How does a small protein grip a surface where greasy side chains lie among charged and polar ones? Burying the former can favor binding, but stripping water from the latter has a cost. The target here is a HEPN domain-containing protein from Candidatus Woesearchaeota, and the binder is a 68-residue miniprotein.

Target: MEEFHQALEDAHRSIRIADHLISVTYPMVGDKKLFISILRNIFNAFKCCVDALVFYDEKRGSPLSAGGRASFEERLSLFSINLTARYNISPAFAKLINEIREILLEHRKSPVEFVRHNRVIICSESYKLRVLSEAQLKEYIRRARELMQTIARCVT

Starting binder: MSREEEIEELREELVEVLVERFIAAGMDPEYARESAKIVAELYDDLEEAYDAGESAEEIAERIFRGNR

Folding the sequences together gives this model.
Amino acid sequence: MEEFHQALEDAHRSIRIADHLISVTYPMVGDKKLFISILRNIFNAFKCCVDALVFYDEKRGSPLSAGGRASFEERLSLFSINLTARYNISPAFAKLINEIREILLEHRKSPVEFVRHNRVIICSESYKLRVLSEAQLKEYIRRARELMQTIARCVT
Amino acid sequence: MSREEEIEELREELVEVLVERFIAAGMDPEYARESAKIVAELYDDLEEAYDAGESAEEIAERIFRGNR
């Protein structure tokens, strides 16, 4: 199986896991710490989508290759600057991916969480608060599915 | 067997109990194990539960009751 096909399959699996966690698992167990796990699956879906398009573009002989050991940051930059335009993909997806990455990075640096009013509150190192809600996670899942489907049509 | 190994064994038992509970509650078996692993991994009080002599079944019951 070609690398970009495998990346799309991995994106699909991550979206299904995230959707199942928010729609089925979370209602059963009520542990809002699941929101971070859900967000990680959403981010992985986006990461796989970016990778799928990067791998596809490289297979077509594009001179934009970042090399075999390019970091995700480098691949996201290529996606954001060049590939969204080339494949007629909204630049808003790159902004969204960076937003999610920042939330996860803030949690990694300061993993203190508070649950209040059906939200997960992440306290950053600077004591700024970031809020995650069920509705926000569902919207992120919808957007990840949208990107995956768009890329799937591009590479068909 | 070390204390850490016994705690990890309890976590693995919790996964199996959660899989059964999720399937019984109607979860698609395809996803039950992944969900159970994530929930068990996030359970903060596992060491405390181990020290208190709690079974995986008691921990799972607390998890589901806490949803109320």

All structures and binding changes here are predictions, not measurements. Each mutant is built from, and compared with, the best design so far.

## Mutant 1

Problem: A to R at position 25 replaces a first-helix residue touching target M28. Is predicted binding tighter or looser?

Solution: Tighter, and the replacement stays. R25 also touches M28, perhaps covering more of it with its long hydrocarbon stem.

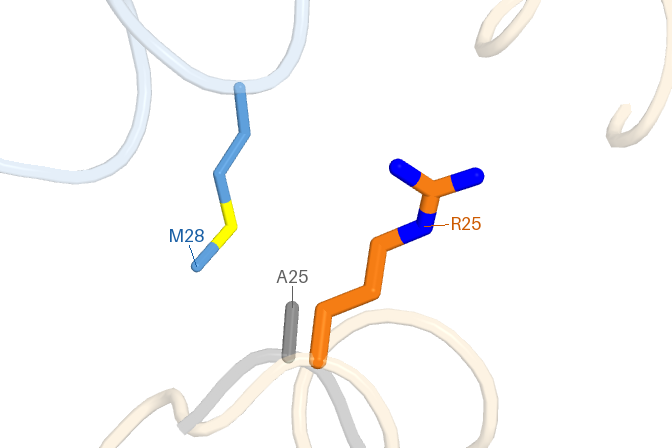
A to R at position 25 beside target M28, with the old side chain gray, the new orange and the target blue. The close-ups each come from a single predicted structure, whose polar contacts are dashed; the text goes by what most predictions agree on, which may be fewer bonds.

## Mutant 2

Problem: Binder Y31, in the second helix, hydrogen-bonds to target R16 and rests against R16 and H20. True or false: Y to W at position 31 weakens predicted binding.

Solution: False; it barely shifts, so Y31 stays. Tryptophan reaches target I17 but loses the hydrogen bond, possibly an even trade.

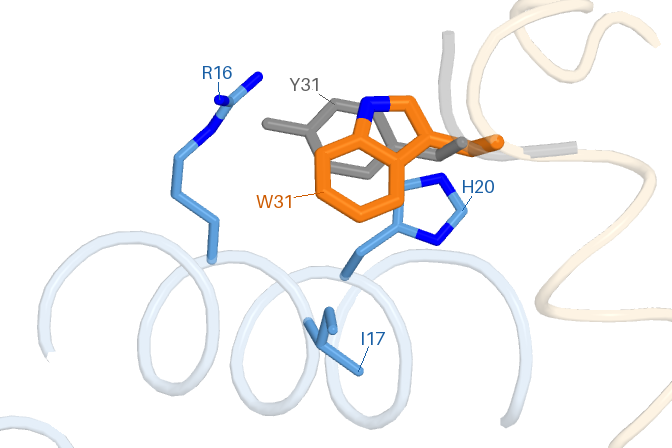
Y to W at position 31, with target R16, I17 and H20.

## Mutant 3

Problem: Binder E34 grazes target I17, while R68 has no lasting contact. Does E to I at position 34, with R to Q at position 68, increase, decrease or preserve predicted binding?

Solution: It increases greatly, and both replacements stay. Binder I34 nestles against target I17, while Q68 remains unengaged. Binder E30 also switches its salt bridge from target R16 to R13. Matching hydrophobic side chains plausibly helps, though neither replacement is tested alone.

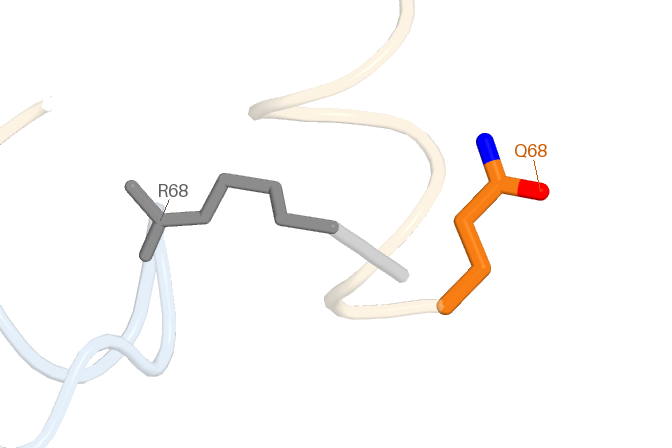
R to Q at position 68, with the old binder overlaid on the new pose and no target residue close enough to draw.

## Mutant 4

Problem: Binder I38 leans on target L21. Does I to T at position 38 make a tighter or looser modelled binder?

Solution: Neither, so I38 stays. Threonine touches target L34 instead, perhaps offsetting the lost contact.

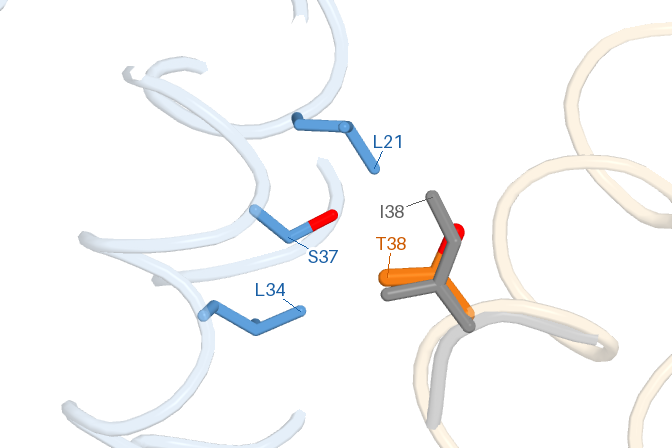
I to T at position 38, with target L21, L34 and S37.

## Mutant 5

Problem: Binder loop residue M27 touches target H20, T25 and M28; Y31 contacts target R16, I17 and H20. True or false: M to E at position 27 with Y to D at position 31 weakens predicted binding.

Solution: True, greatly; both are dropped. E27 hydrogen-bonds to target H20 and D31 forms a salt bridge with R16, but they lose T25 and I17 respectively. The new bonds probably cannot repay lost hydrophobic cover and the cost of burying acids.

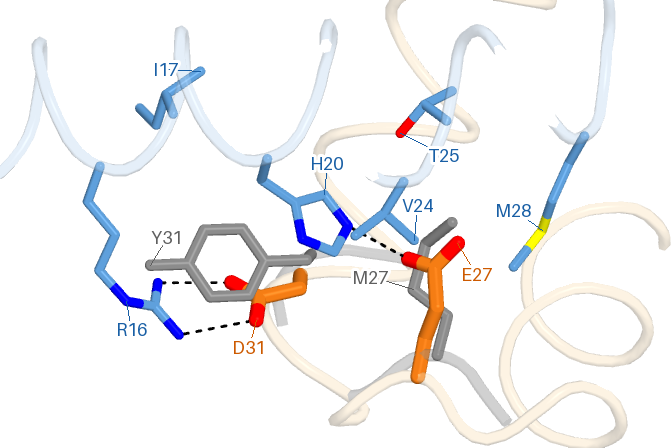
M to E at position 27 and Y to D at position 31, with target R16, I17, H20, V24, T25 and M28.

## Mutant 6

Problem: Binder F22, in the first helix, lies across target T25, M28 and V29. Classify predicted binding after F to V at position 22 as increased, decreased or unchanged.

Solution: Sharply decreased, so F22 stays. Valine keeps only M28, and binder I63 loses target V29. The phenyl ring seems to fit this patch closely.

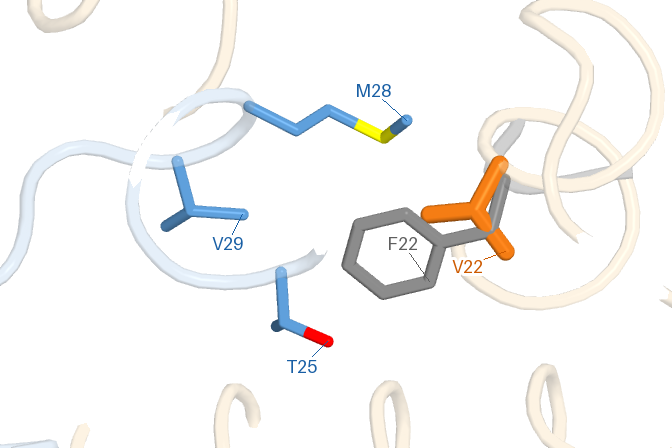
F to V at position 22, with target T25, M28 and V29.

## Mutant 7

Problem: Binder F22 covers target T25, M28 and V29, and R25 touches M28. Is predicted binding tighter or looser with F to W at position 22 and R to F at position 25?

Solution: Much looser; neither is kept. Both retain their partners, but binder M27 loses target T25 and F64 loses V29. The bulkier rings may displace their neighbors.

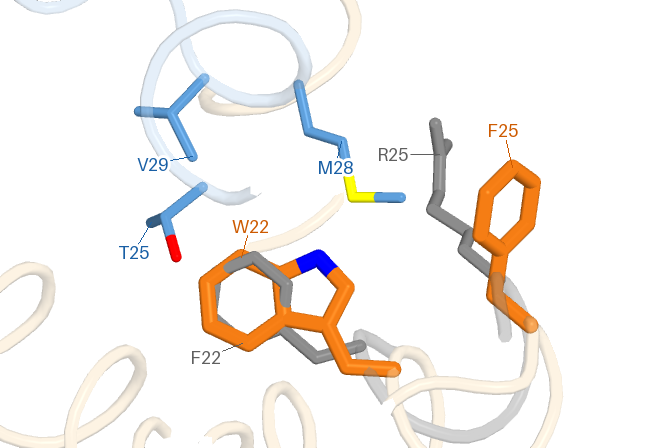
F to W at position 22 and R to F at position 25, with target T25, M28 and V29.

## Mutant 8

Problem: Binder F64, in the fourth helix, touches target V29. True or false: F to L at position 64 weakens predicted binding.

Solution: False; it hardly moves, and F64 stays. Leucine meets target M28 instead, suggesting that another hydrophobic side chain can serve.

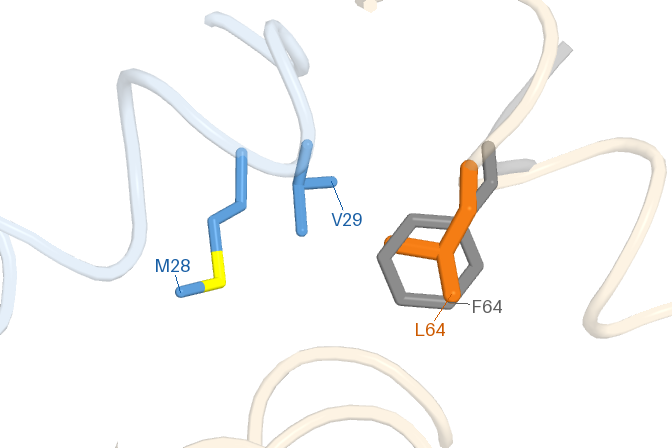
F to L at position 64, with target M28 and V29.

## Mutant 9

Problem: Binder F22 and F64 share target V29, with F22 also covering T25 and M28. How is predicted binding affected by F to W at position 22 plus F to Q at position 64?

Solution: It decreases greatly; both are dropped. W22 misses target T25, and Q64 has no stable partner. Disrupted hydrophobic packing is a likely cause, but either replacement could be responsible.

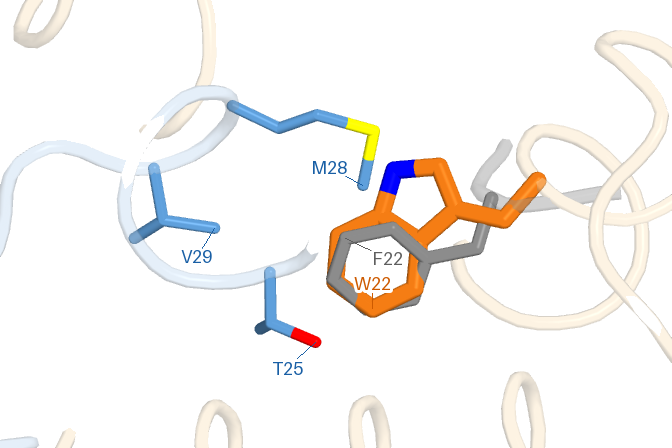
F to W at position 22, with target T25, M28 and V29.

## Mutant 10

Problem: In the second helix, binder I38 touches target L21, and L42 touches target K33 and L34. Do I to T at position 38 and L to V at position 42 tighten or loosen predicted binding?

Solution: They tighten it, and both stay. T38 spans target L21 and L34, V42 keeps leucine's partners, and binder V39 gains target L34. Since T38 alone changes little, V42 appears to matter, at least alongside it, perhaps by letting the helix settle closer.

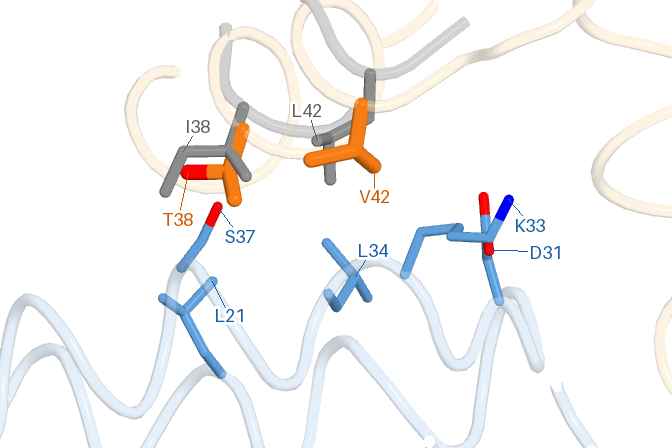
I to T at position 38 and L to V at position 42, with target L21, D31, K33, L34 and S37.

## Mutant 11

Problem: Binder F22 covers target T25, M28 and V29, while E41 skims target S37. True or false: F to Y at position 22 with E to Y at position 41 weakens predicted binding.

Solution: True, by a wide margin; neither is kept. Y22 holds only M28, and Y41 finds no steady partner. The hydroxyl at 22 may suit this greasy patch poorly, though its effect is not isolated.

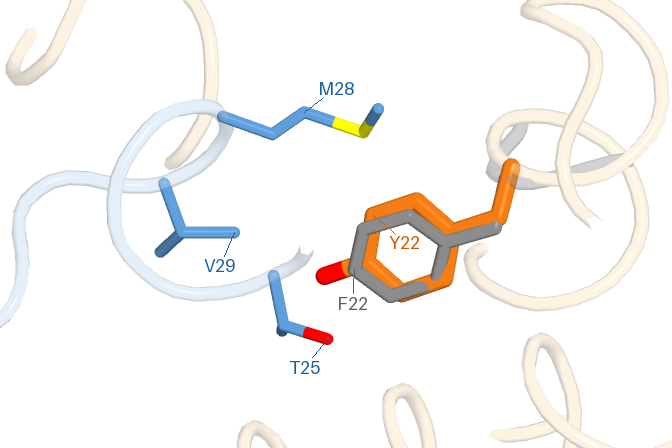
F to Y at position 22, with target T25, M28 and V29.

## Mutant 12

Problem: Binder S35 hydrogen-bonds to target T25, and V42 touches target K33 and L34. Classify the predicted effect on binding of S to D at position 35 with V to Y at position 42.

Solution: A large decrease; both are dropped. D35 hydrogen-bonds to target H20 and T25 but sits against hydrophobic L21. Y42 leaves valine's partners for target S37 and R40. Buried charge and excess bulk may outweigh the added bonds.

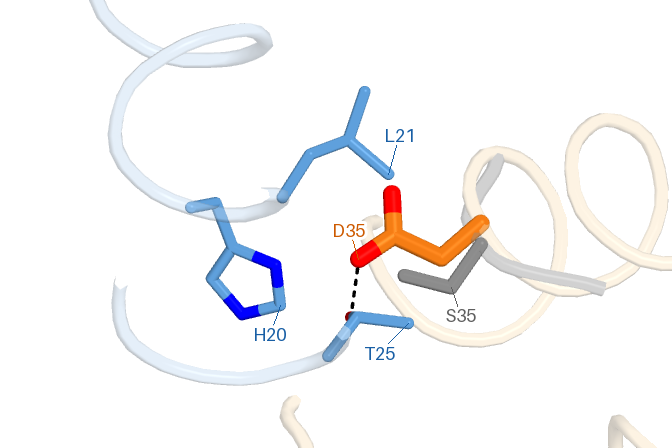
S to D at position 35, with target H20, L21 and T25.

## Mutant 13

Problem: Binder F22 and M27 share target M28; F22 also reaches T25 and V29, and M27 reaches H20. Is modelled binding tighter or looser after F to Q at position 22 and M to A at position 27?

Solution: Far looser; neither is kept. Q22 retains only M28, and A27 just brushes H20, probably leaving the hydrophobic patch poorly covered.

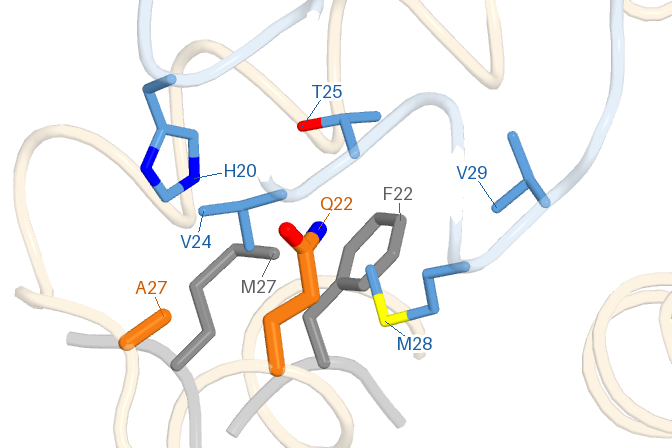
F to Q at position 22 and M to A at position 27, with target H20, V24, T25, M28 and V29.

## Mutant 14

Problem: Binder V42 touches target K33 and L34, while loop residue N67 hydrogen-bonds to the backbone of target P27, M28 and G30. True or false: V to A at position 42 with N to M at position 67 weakens predicted binding.

Solution: True; both are dropped. A42 barely reaches the target, and M67, lacking an amide side chain, loses its hold. Either loss could explain the decline.

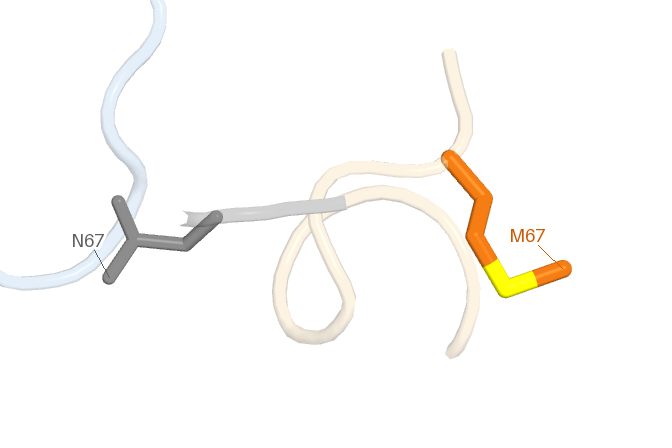
N to M at position 67, with the old binder overlaid on the new pose and no target residue close enough to draw.

## Mutant 15

Problem: Binder V42 rests on target K33 and L34. Does V to D at position 42 increase, decrease or preserve predicted binding?

Solution: It decreases, so V42 stays. Aspartate hydrogen-bonds to target S37 but gives up the packing and forms no salt bridge with K33. This spot apparently prefers hydrocarbon.

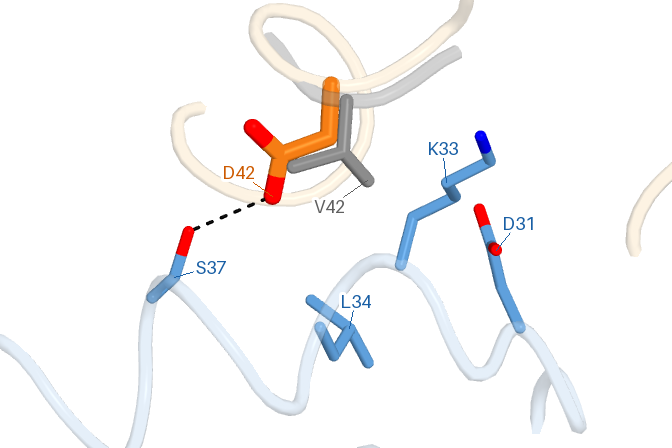
V to D at position 42, with target D31, K33, L34 and S37.

## Mutant 16

Problem: Binder I34 touches target I17, and S35 hydrogen-bonds to target T25. Is predicted binding tighter or looser with I to L at position 34 and S to Q at position 35?

Solution: Much looser; neither is kept. Both contacts survive, and Q35 adds target H20 and L21, while binder Y31 loses I17. Crowding is possible, but the contacts do not clearly explain so large a fall.

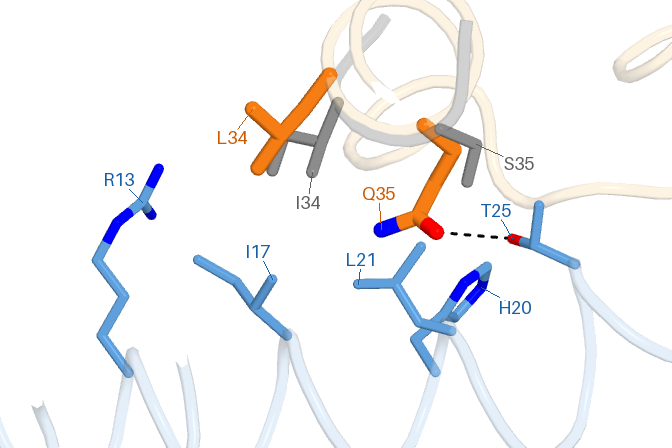
I to L at position 34 and S to Q at position 35, with target R13, I17, H20, L21 and T25.

## What the target wants

Mutant 10 is the best overall, predicted to bind far better than the start. It carries R25, I34, T38, V42 and Q68.

Final binder: MSREEEIEELREELVEVLVERFIARGMDPEYARISAKTVAEVYDDLEEAYDAGESAEEIAERIFRGNQ

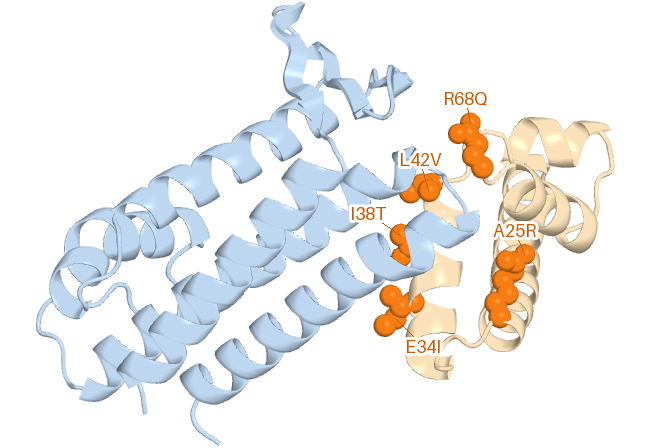
The final complex, with the target pale blue, the binder pale orange and the changed side chains as orange spheres.

The predictions favor closely fitted hydrophobic cover of target M28 and V29. Binder F22 is central, since every mutant replacing it fares far worse. It is supported by R25, M27, I63 and F or L at 64.

Along the binder's second helix, they favor an aromatic at 31 near target R16 and H20, isoleucine at 34 against I17, and small S35 bonded to T25. Compact T38 and V42 join V39 around target L34. The best design also retains D44's salt bridge to target K33 and N67's bonds to the target backbone.

The models argue against trading hydrophobic packing for acidic side chains, even when new polar bonds form, and against extra bulk at binder positions 22, 35 and 42, although the evidence on bulk comes from paired replacements.